Client: A tyrosine on a loop stands out at this site on a bacterial DUF4325 domain-containing protein. The target sequence is: MGKIVNIDFKKLGGPTYIGRDKGEAAREKLRLDELEGAGVLDRVFVDIPPETYNINSSFFLGLFGKSIRNAGSKDKFLSLFEFRTHGKTYQVINRSIERALVANKELGLR

The starting minibinder is: GREAFLREIERGIVEIERLLEGLTPEQRRVFGIFLRHVAESAAALRASGSDDPALRRAIQDDLDTARWQVKLYASN

Computed backbone of the complex, before any changes:
Amino acid sequence: MGKIVNIDFKKLGGPTYIGRDKGEAAREKLRLDELEGAGVLDRVFVDIPPETYNINSSFFLGLFGKSIRNAGSKDKFLSLFEFRTHGKTYQVINRSIERALVANKELGLR
Amino acid sequence: GREAFLREIERGIVEIERLLEGLTPEQRRVFGIFLRHVAESAAALRASGSDDPALRRAIQDDLDTARWQVKLYASN
Repeated sequence: MGKIVNIDFKKLGGPTYIGRDKGEAAREKLRLDELEGAGVLDRVFVDIPPETYNINSSFFLGLFGKSIRNAGSKDKFLSLFEFRTHGKTYQVINRSIERALVANKELGLR
Repeated sequence: GREAFLREIERGIVEIERLLEGLTPEQRRVFGIFLRHVAESAAALRASGSDDPALRRAIQDDLDTARWQVKLYASN
């Protein structure tokens, strides 16, 4: 049985989630590279408070971009990462995943 | 080139600032921070003296995301 990790956005050092460097720092504190590389993760739950609108693209990419690139598809990424949020915040998350996949494809085409 | 890109980014920031008038004061403050981050990234690109394509794409994506989010929240 592998590990279950909980990422609580309220604990990532808000109140704003802006910038690639802050996203990467959050990823480092959560040890996601280490845990994913070791292959021990069963599920990652990501709790985002309702009406959270202060997450920019660079922060999201700093935190999750590598995980999305490793998964290669939205469905595969979401099979490991379960986002627990609703409404417009969920729309923000969904769009961020899709844009990360487009950026990954552009880099691969070079 | 780089200067045309930076002018386009500056126009985008002004456009989004006008859209903020339809939002709550707290939303305007948060999206103002988003726009400042875009402006700071653009300033870093200008100061670098080079045309880093990865940085250009990040700046454009942050601006596009800010525009999309402001429109999402203004459409209540």

How do they meet?

Consultant: The binder's second helix lies against the target loops carrying that tyrosine, Tyr53, and Ile18. Its third helix runs past the target's Ser58, Lys88 and Arg99. All structures and outcomes here are computed, with no experiment behind them. Each variant is compared with the baseline, the best design so far.

Client: Is the binder worse after Thr65 to Tyr?

Consultant: Yes, it is predicted to bind worse. Thr65, on the third helix, hydrogen-bonds to the target's Arg95. Tyrosine reaches more of the target and bonds to Ser96 instead, while the binder's Leu72 loses its backbone bond to Lys88. The ring may be too bulky here.

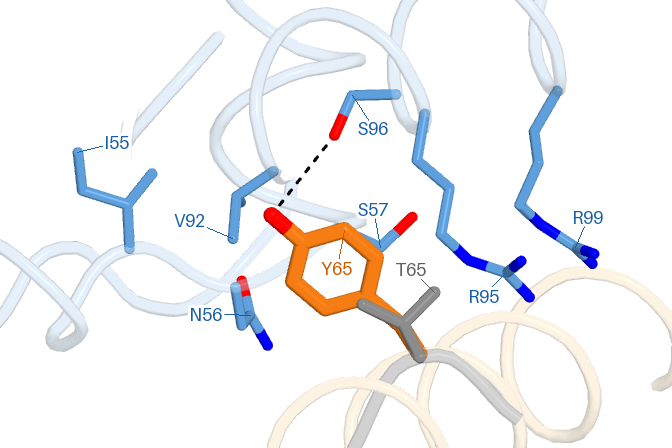
Thr65 to Tyr near the target's Arg95 and Ser96, with the old side chain gray, the new one orange and target residues blue. Throughout, dashed lines are the polar contacts of just the one model drawn; the text goes by what most predictions agree on, which may be fewer bonds.

Client: What's the likely effect of Glu26 to Ala?

Consultant: Likely no real change. Either residue only grazes the target's Tyr53 from the second helix, so the charge seems dispensable.

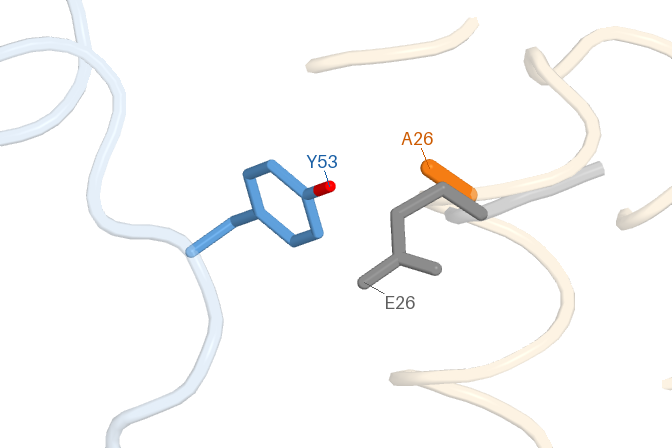
Glu26 to Ala beside the target's Tyr53.

Client: Does combining Phe34 to Val with Tyr73 to Lys improve binding?

Consultant: No, a large regression is predicted, with no reliable pose. In the baseline, Phe34 rests on the target's Ile18 and Asn54 through Asn56, and Tyr73 on its Tyr53 and Lys88. Losing either ring could be responsible.

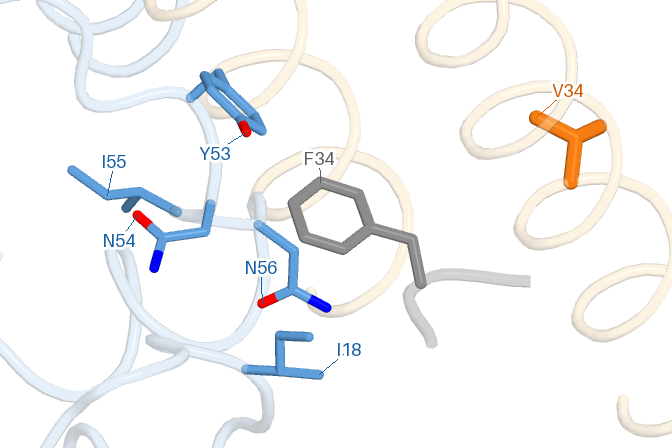
Phe34 to Val, overlaid on the baseline pose, near the target's Ile18 and Asn56.

Client: Is the binder worse after Phe31 to Glu?

Consultant: No, predicted binding is about the same. Phe31 leans on the target's Tyr53, whereas glutamate forms a salt bridge with its Arg99 in a different pose. That says little about whether the original site tolerates an acid.

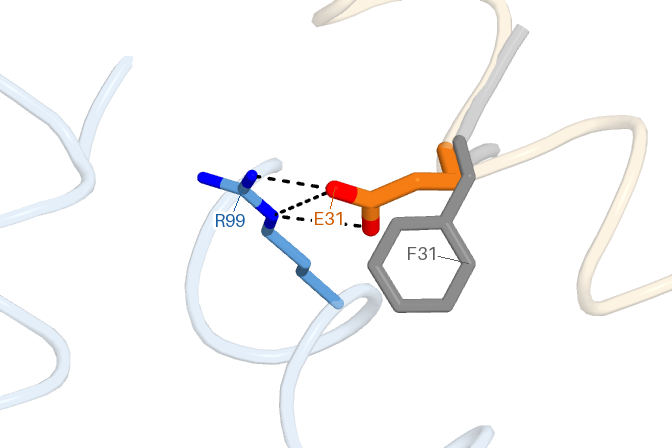
Phe31 to Glu near the target's Arg99, with the old binder overlaid on the new pose.

Client: What should I expect from Asp62 to Arg?

Consultant: Likely a large loss, with no dependable placement. Asp62, on the third helix, hydrogen-bonds to the backbone and side chain of the target's Ser58. A long, positive donor probably cannot replace that short acceptor.

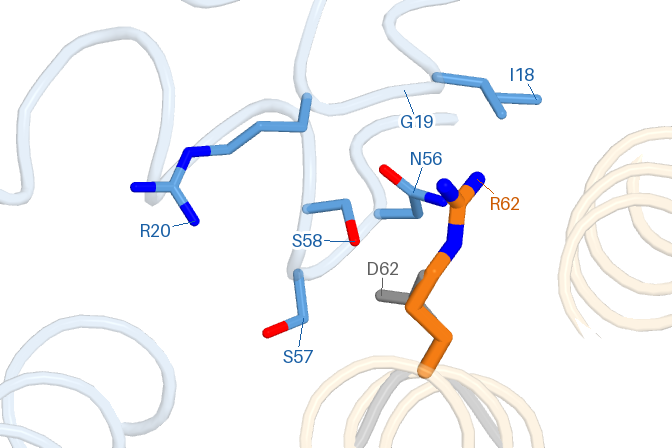
Asp62 to Arg, overlaid on the baseline pose, near the target's Ser57 and Ser58.

Client: Is the Tyr73 to Arg variant an improvement?

Consultant: No, it is predicted to be far worse, and its pose is uncertain. This substitution alone removes the ring packed against the target's Tyr53 and Lys88. A positive charge beside that lysine may add to the cost.

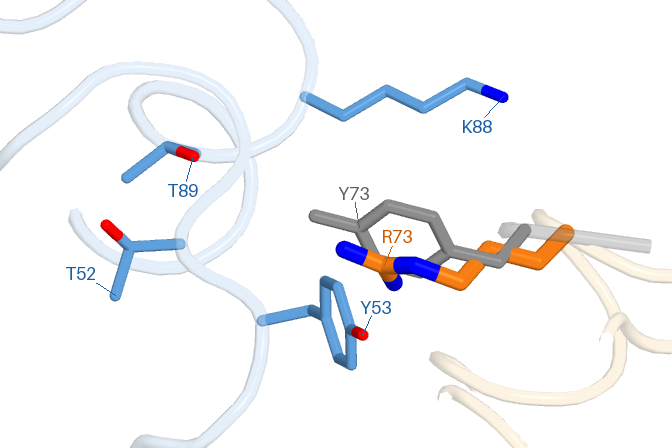
Tyr73 to Arg, overlaid on the baseline pose, near the target's Tyr53 and Lys88.

Client: Is binding worse after Phe31 to Leu with Leu72 to Ile?

Consultant: Yes, far worse in the prediction, without a trustworthy pose. The pair alters the binder's packing on both Tyr53 and Lys88 of the target, and the effects cannot be separated.

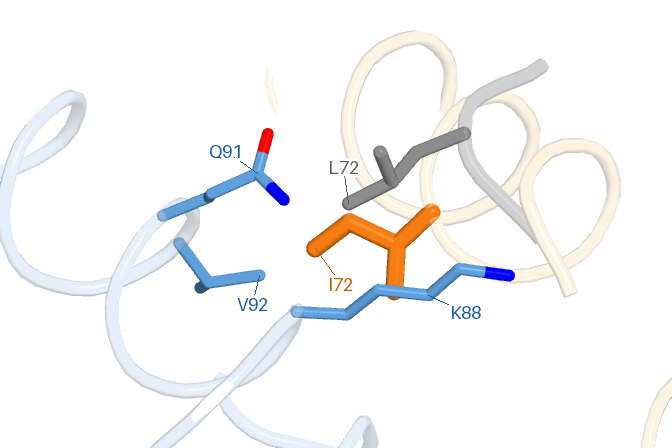
Leu72 to Ile, overlaid on the baseline pose, near the target's Lys88, Gln91 and Val92.

Client: What's the likely effect of Ala58 to Gly?

Consultant: Likely no real change. Both residues only brush the target's Ser58. The binder's Gln69 loses its hydrogen bond to the target's Tyr53 backbone, apparently at little cost.

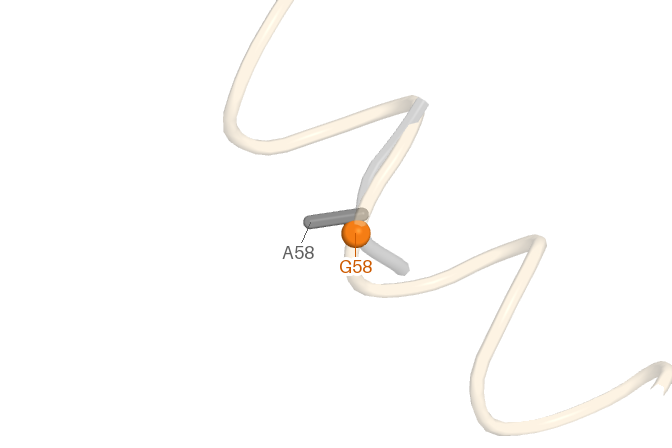
Ala58 to Gly, with no target residue near enough to draw.

Client: Does Glu26 to Asp with Tyr73 to Ala represent an improvement?

Consultant: No, a large predicted regression, with no credible pose. Since position 26 tolerates alanine, I suspect the loss of Tyr73's packing on the target's Tyr53 and Lys88, though this pair does not isolate it.

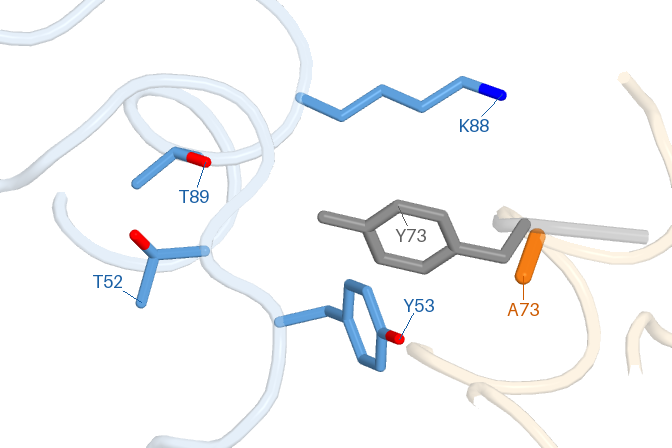
Tyr73 to Ala, overlaid on the baseline pose, near the target's Tyr53 and Lys88.

Client: Is the binder worse after Arg57 to Leu?

Consultant: No, it is predicted to bind better, and becomes the baseline. Arg57, on the third helix, packs against the target's Leu107 but sits near its positive Arg110. Leucine keeps the packing and presumably relieves the repulsion, although the binder's Gln69 again loses its bond to the target's Tyr53.

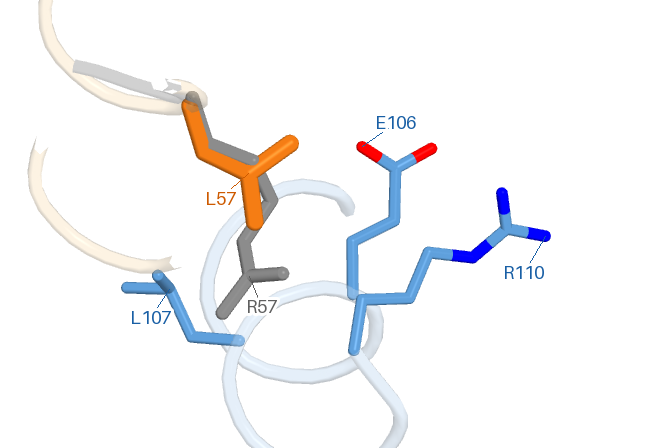
Arg57 to Leu near the target's Leu107 and Arg110.

Client: What would Ile33 to Pro do?

Consultant: Likely weaken binding. Ile33 sits against the target's Ile18, which proline hardly reaches. The binder's Gln27 and Phe31 also leave the target's Tyr53, suggesting that proline distorts the second helix.

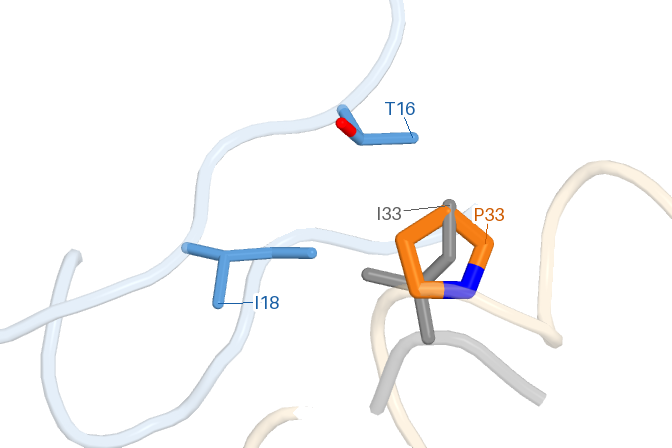
Ile33 to Pro near the target's Thr16 and Ile18.

Client: Is changing the binder's Pro53 to Tyr an improvement?

Consultant: No, a regression is predicted. This third-helix proline has no lasting target contact, and tyrosine merely skims the target's Leu107. The contacts do not explain the loss.

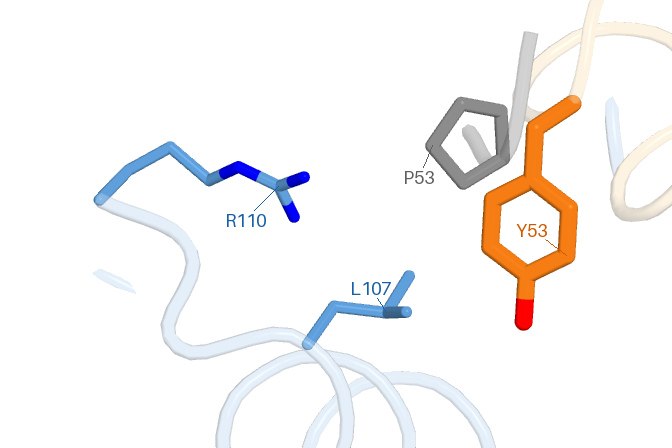
The binder's Pro53 to Tyr near the target's Leu107 and Arg110.

Client: Is the binder worse after Leu57 to Ile with Thr65 to Pro?

Consultant: Yes, predicted binding is far worse, and no pose is convincing. Proline cannot make Thr65's hydrogen bond to the target's Arg95 and may kink the third helix. Isoleucine could also fit the target's Leu107 less well.

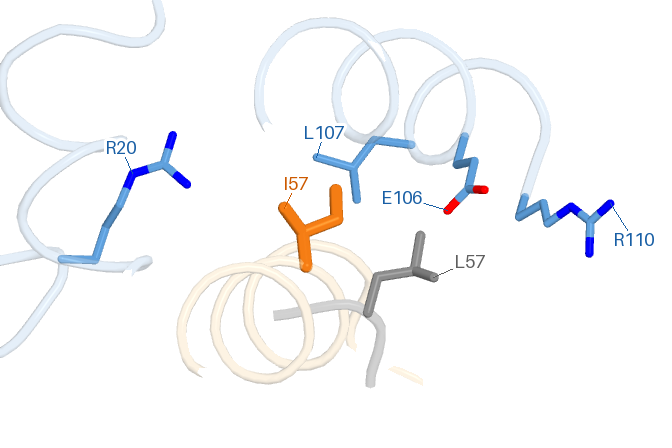
Leu57 to Ile, overlaid on the baseline pose, near the target's Leu107 and Arg110.

Client: What's the likely effect of Glu26 to Leu with Phe34 to Leu?

Consultant: Likely a loss. Position 26 still only grazes the target's Tyr53. Leu34 keeps the target's Ile18, Asn54 and Asn56 but misses Ile55, and the binder's Thr65 comes off the target's Ser57. A poorer fit at 34 is plausible but unproven.

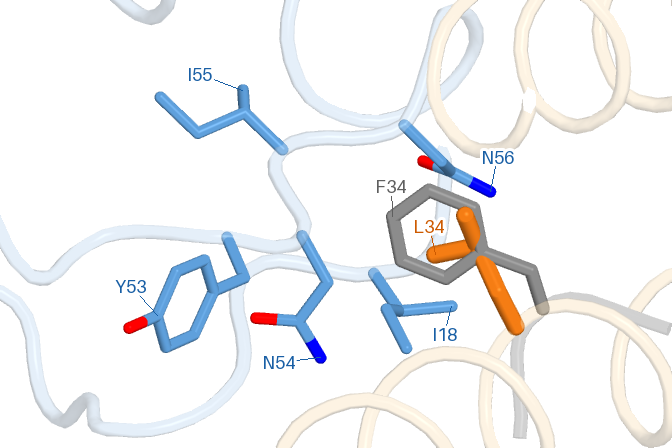
Phe34 to Leu near the target's Ile18 and Asn54 through Asn56.

Client: Does Phe34 to Met with Tyr73 to Trp improve binding?

Consultant: Yes, a large predicted improvement, and both substitutions join Leu57 in the baseline. Met34 keeps the target's Ile18 and Asn56 while giving up Asn54 and Ile55. Trp73 retains the target's Tyr53 and Lys88 and adds Glu51. A broader ring and a flexible nonpolar chain may each fit better, but neither can be credited alone.

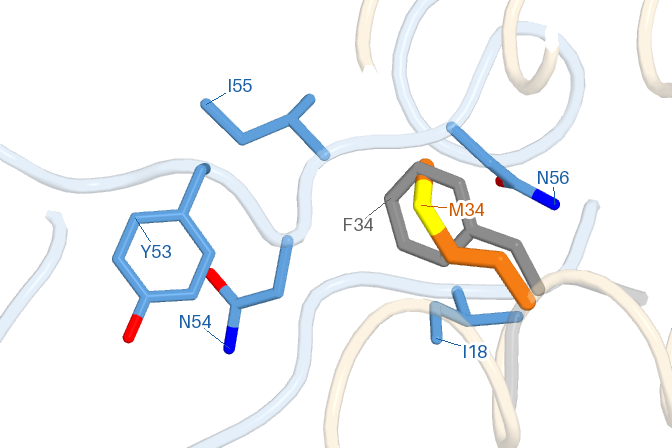
Phe34 to Met near the target's Ile18 and Asn56.

Client: Is binding worse after Phe31 to Leu with Ala54 to Leu?

Consultant: Yes, it is predicted to be far worse, with no reliable pose. Phe31's ring on the target's Tyr53 is gone, and bulk is added where Ala54 just reaches the target's Leu107. Both pairs containing Leu31 fare badly, which casts suspicion on it without isolating it.

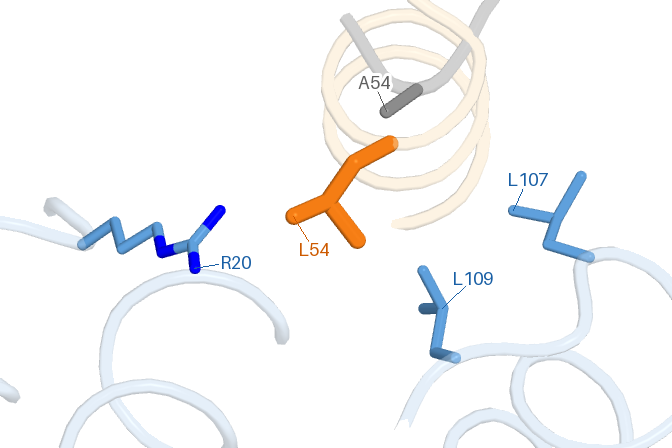
Ala54 to Leu, overlaid on the baseline pose, near the target's Arg20, Leu107 and Leu109.

Client: What's the likely effect of Phe31 to Trp?

Consultant: Likely a loss. The larger ring moves from the target's Tyr53 to its Asn54. New contacts form elsewhere, but the binder's His37 loses its packing on the target's Gly19 and its hydrogen bond to Asn56. The second helix may be shifting to make room.

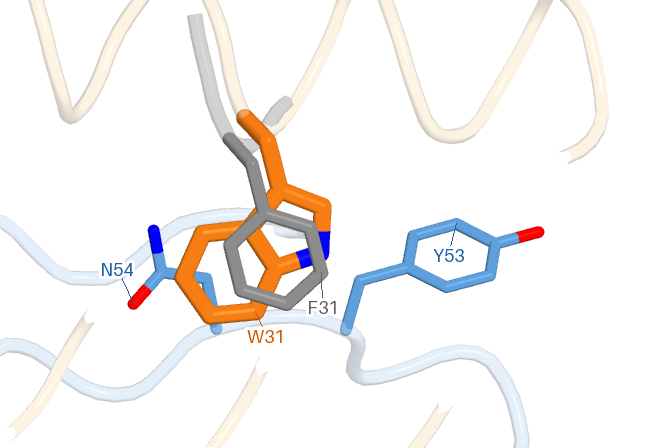
Phe31 to Trp near the target's Tyr53 and Asn54.

Client: Which design comes out best?

Consultant: The one carrying Arg57 to Leu, Phe34 to Met and Tyr73 to Trp. It is predicted to bind far better than the start, with a confidently modelled interface. Its sequence is: GREAFLREIERGIVEIERLLEGLTPEQRRVFGIMLRHVAESAAALRASGSDDPALRLAIQDDLDTARWQVKLWASN

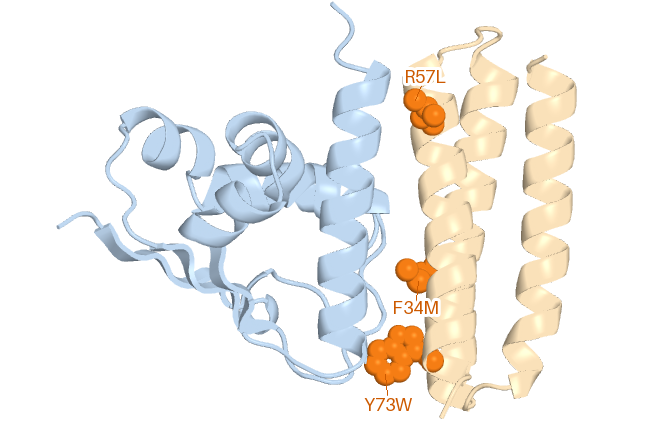
The final complex, with the target pale blue, the binder pale orange and side chains that differ from the start as orange spheres.

Client: So what does this target want from a binder?

Consultant: The predictions favor a large aromatic at binder position 73, against the target's Tyr53 and Lys88, with Phe31 also on Tyr53. They favor nonpolar Ile33 and Met34 on the target's Ile18, and uncharged Leu57 on its Leu107. Short polar side chains suit the middle of the third helix, with Asp62 bonding to the target's Ser58 and Thr65 to its Arg95. The binder's Asp61 and Asp64 pair with the target's Arg99, and its Trp68 packs against Gln91, Val92 and Arg95, though these three binder positions are untested.

Positions 26 and 58 appear to tolerate smaller residues. The predictions argue against positive charge at 57, 62 or 73, bulkier rings at 31 or 65, and proline within the contacting stretches of helix.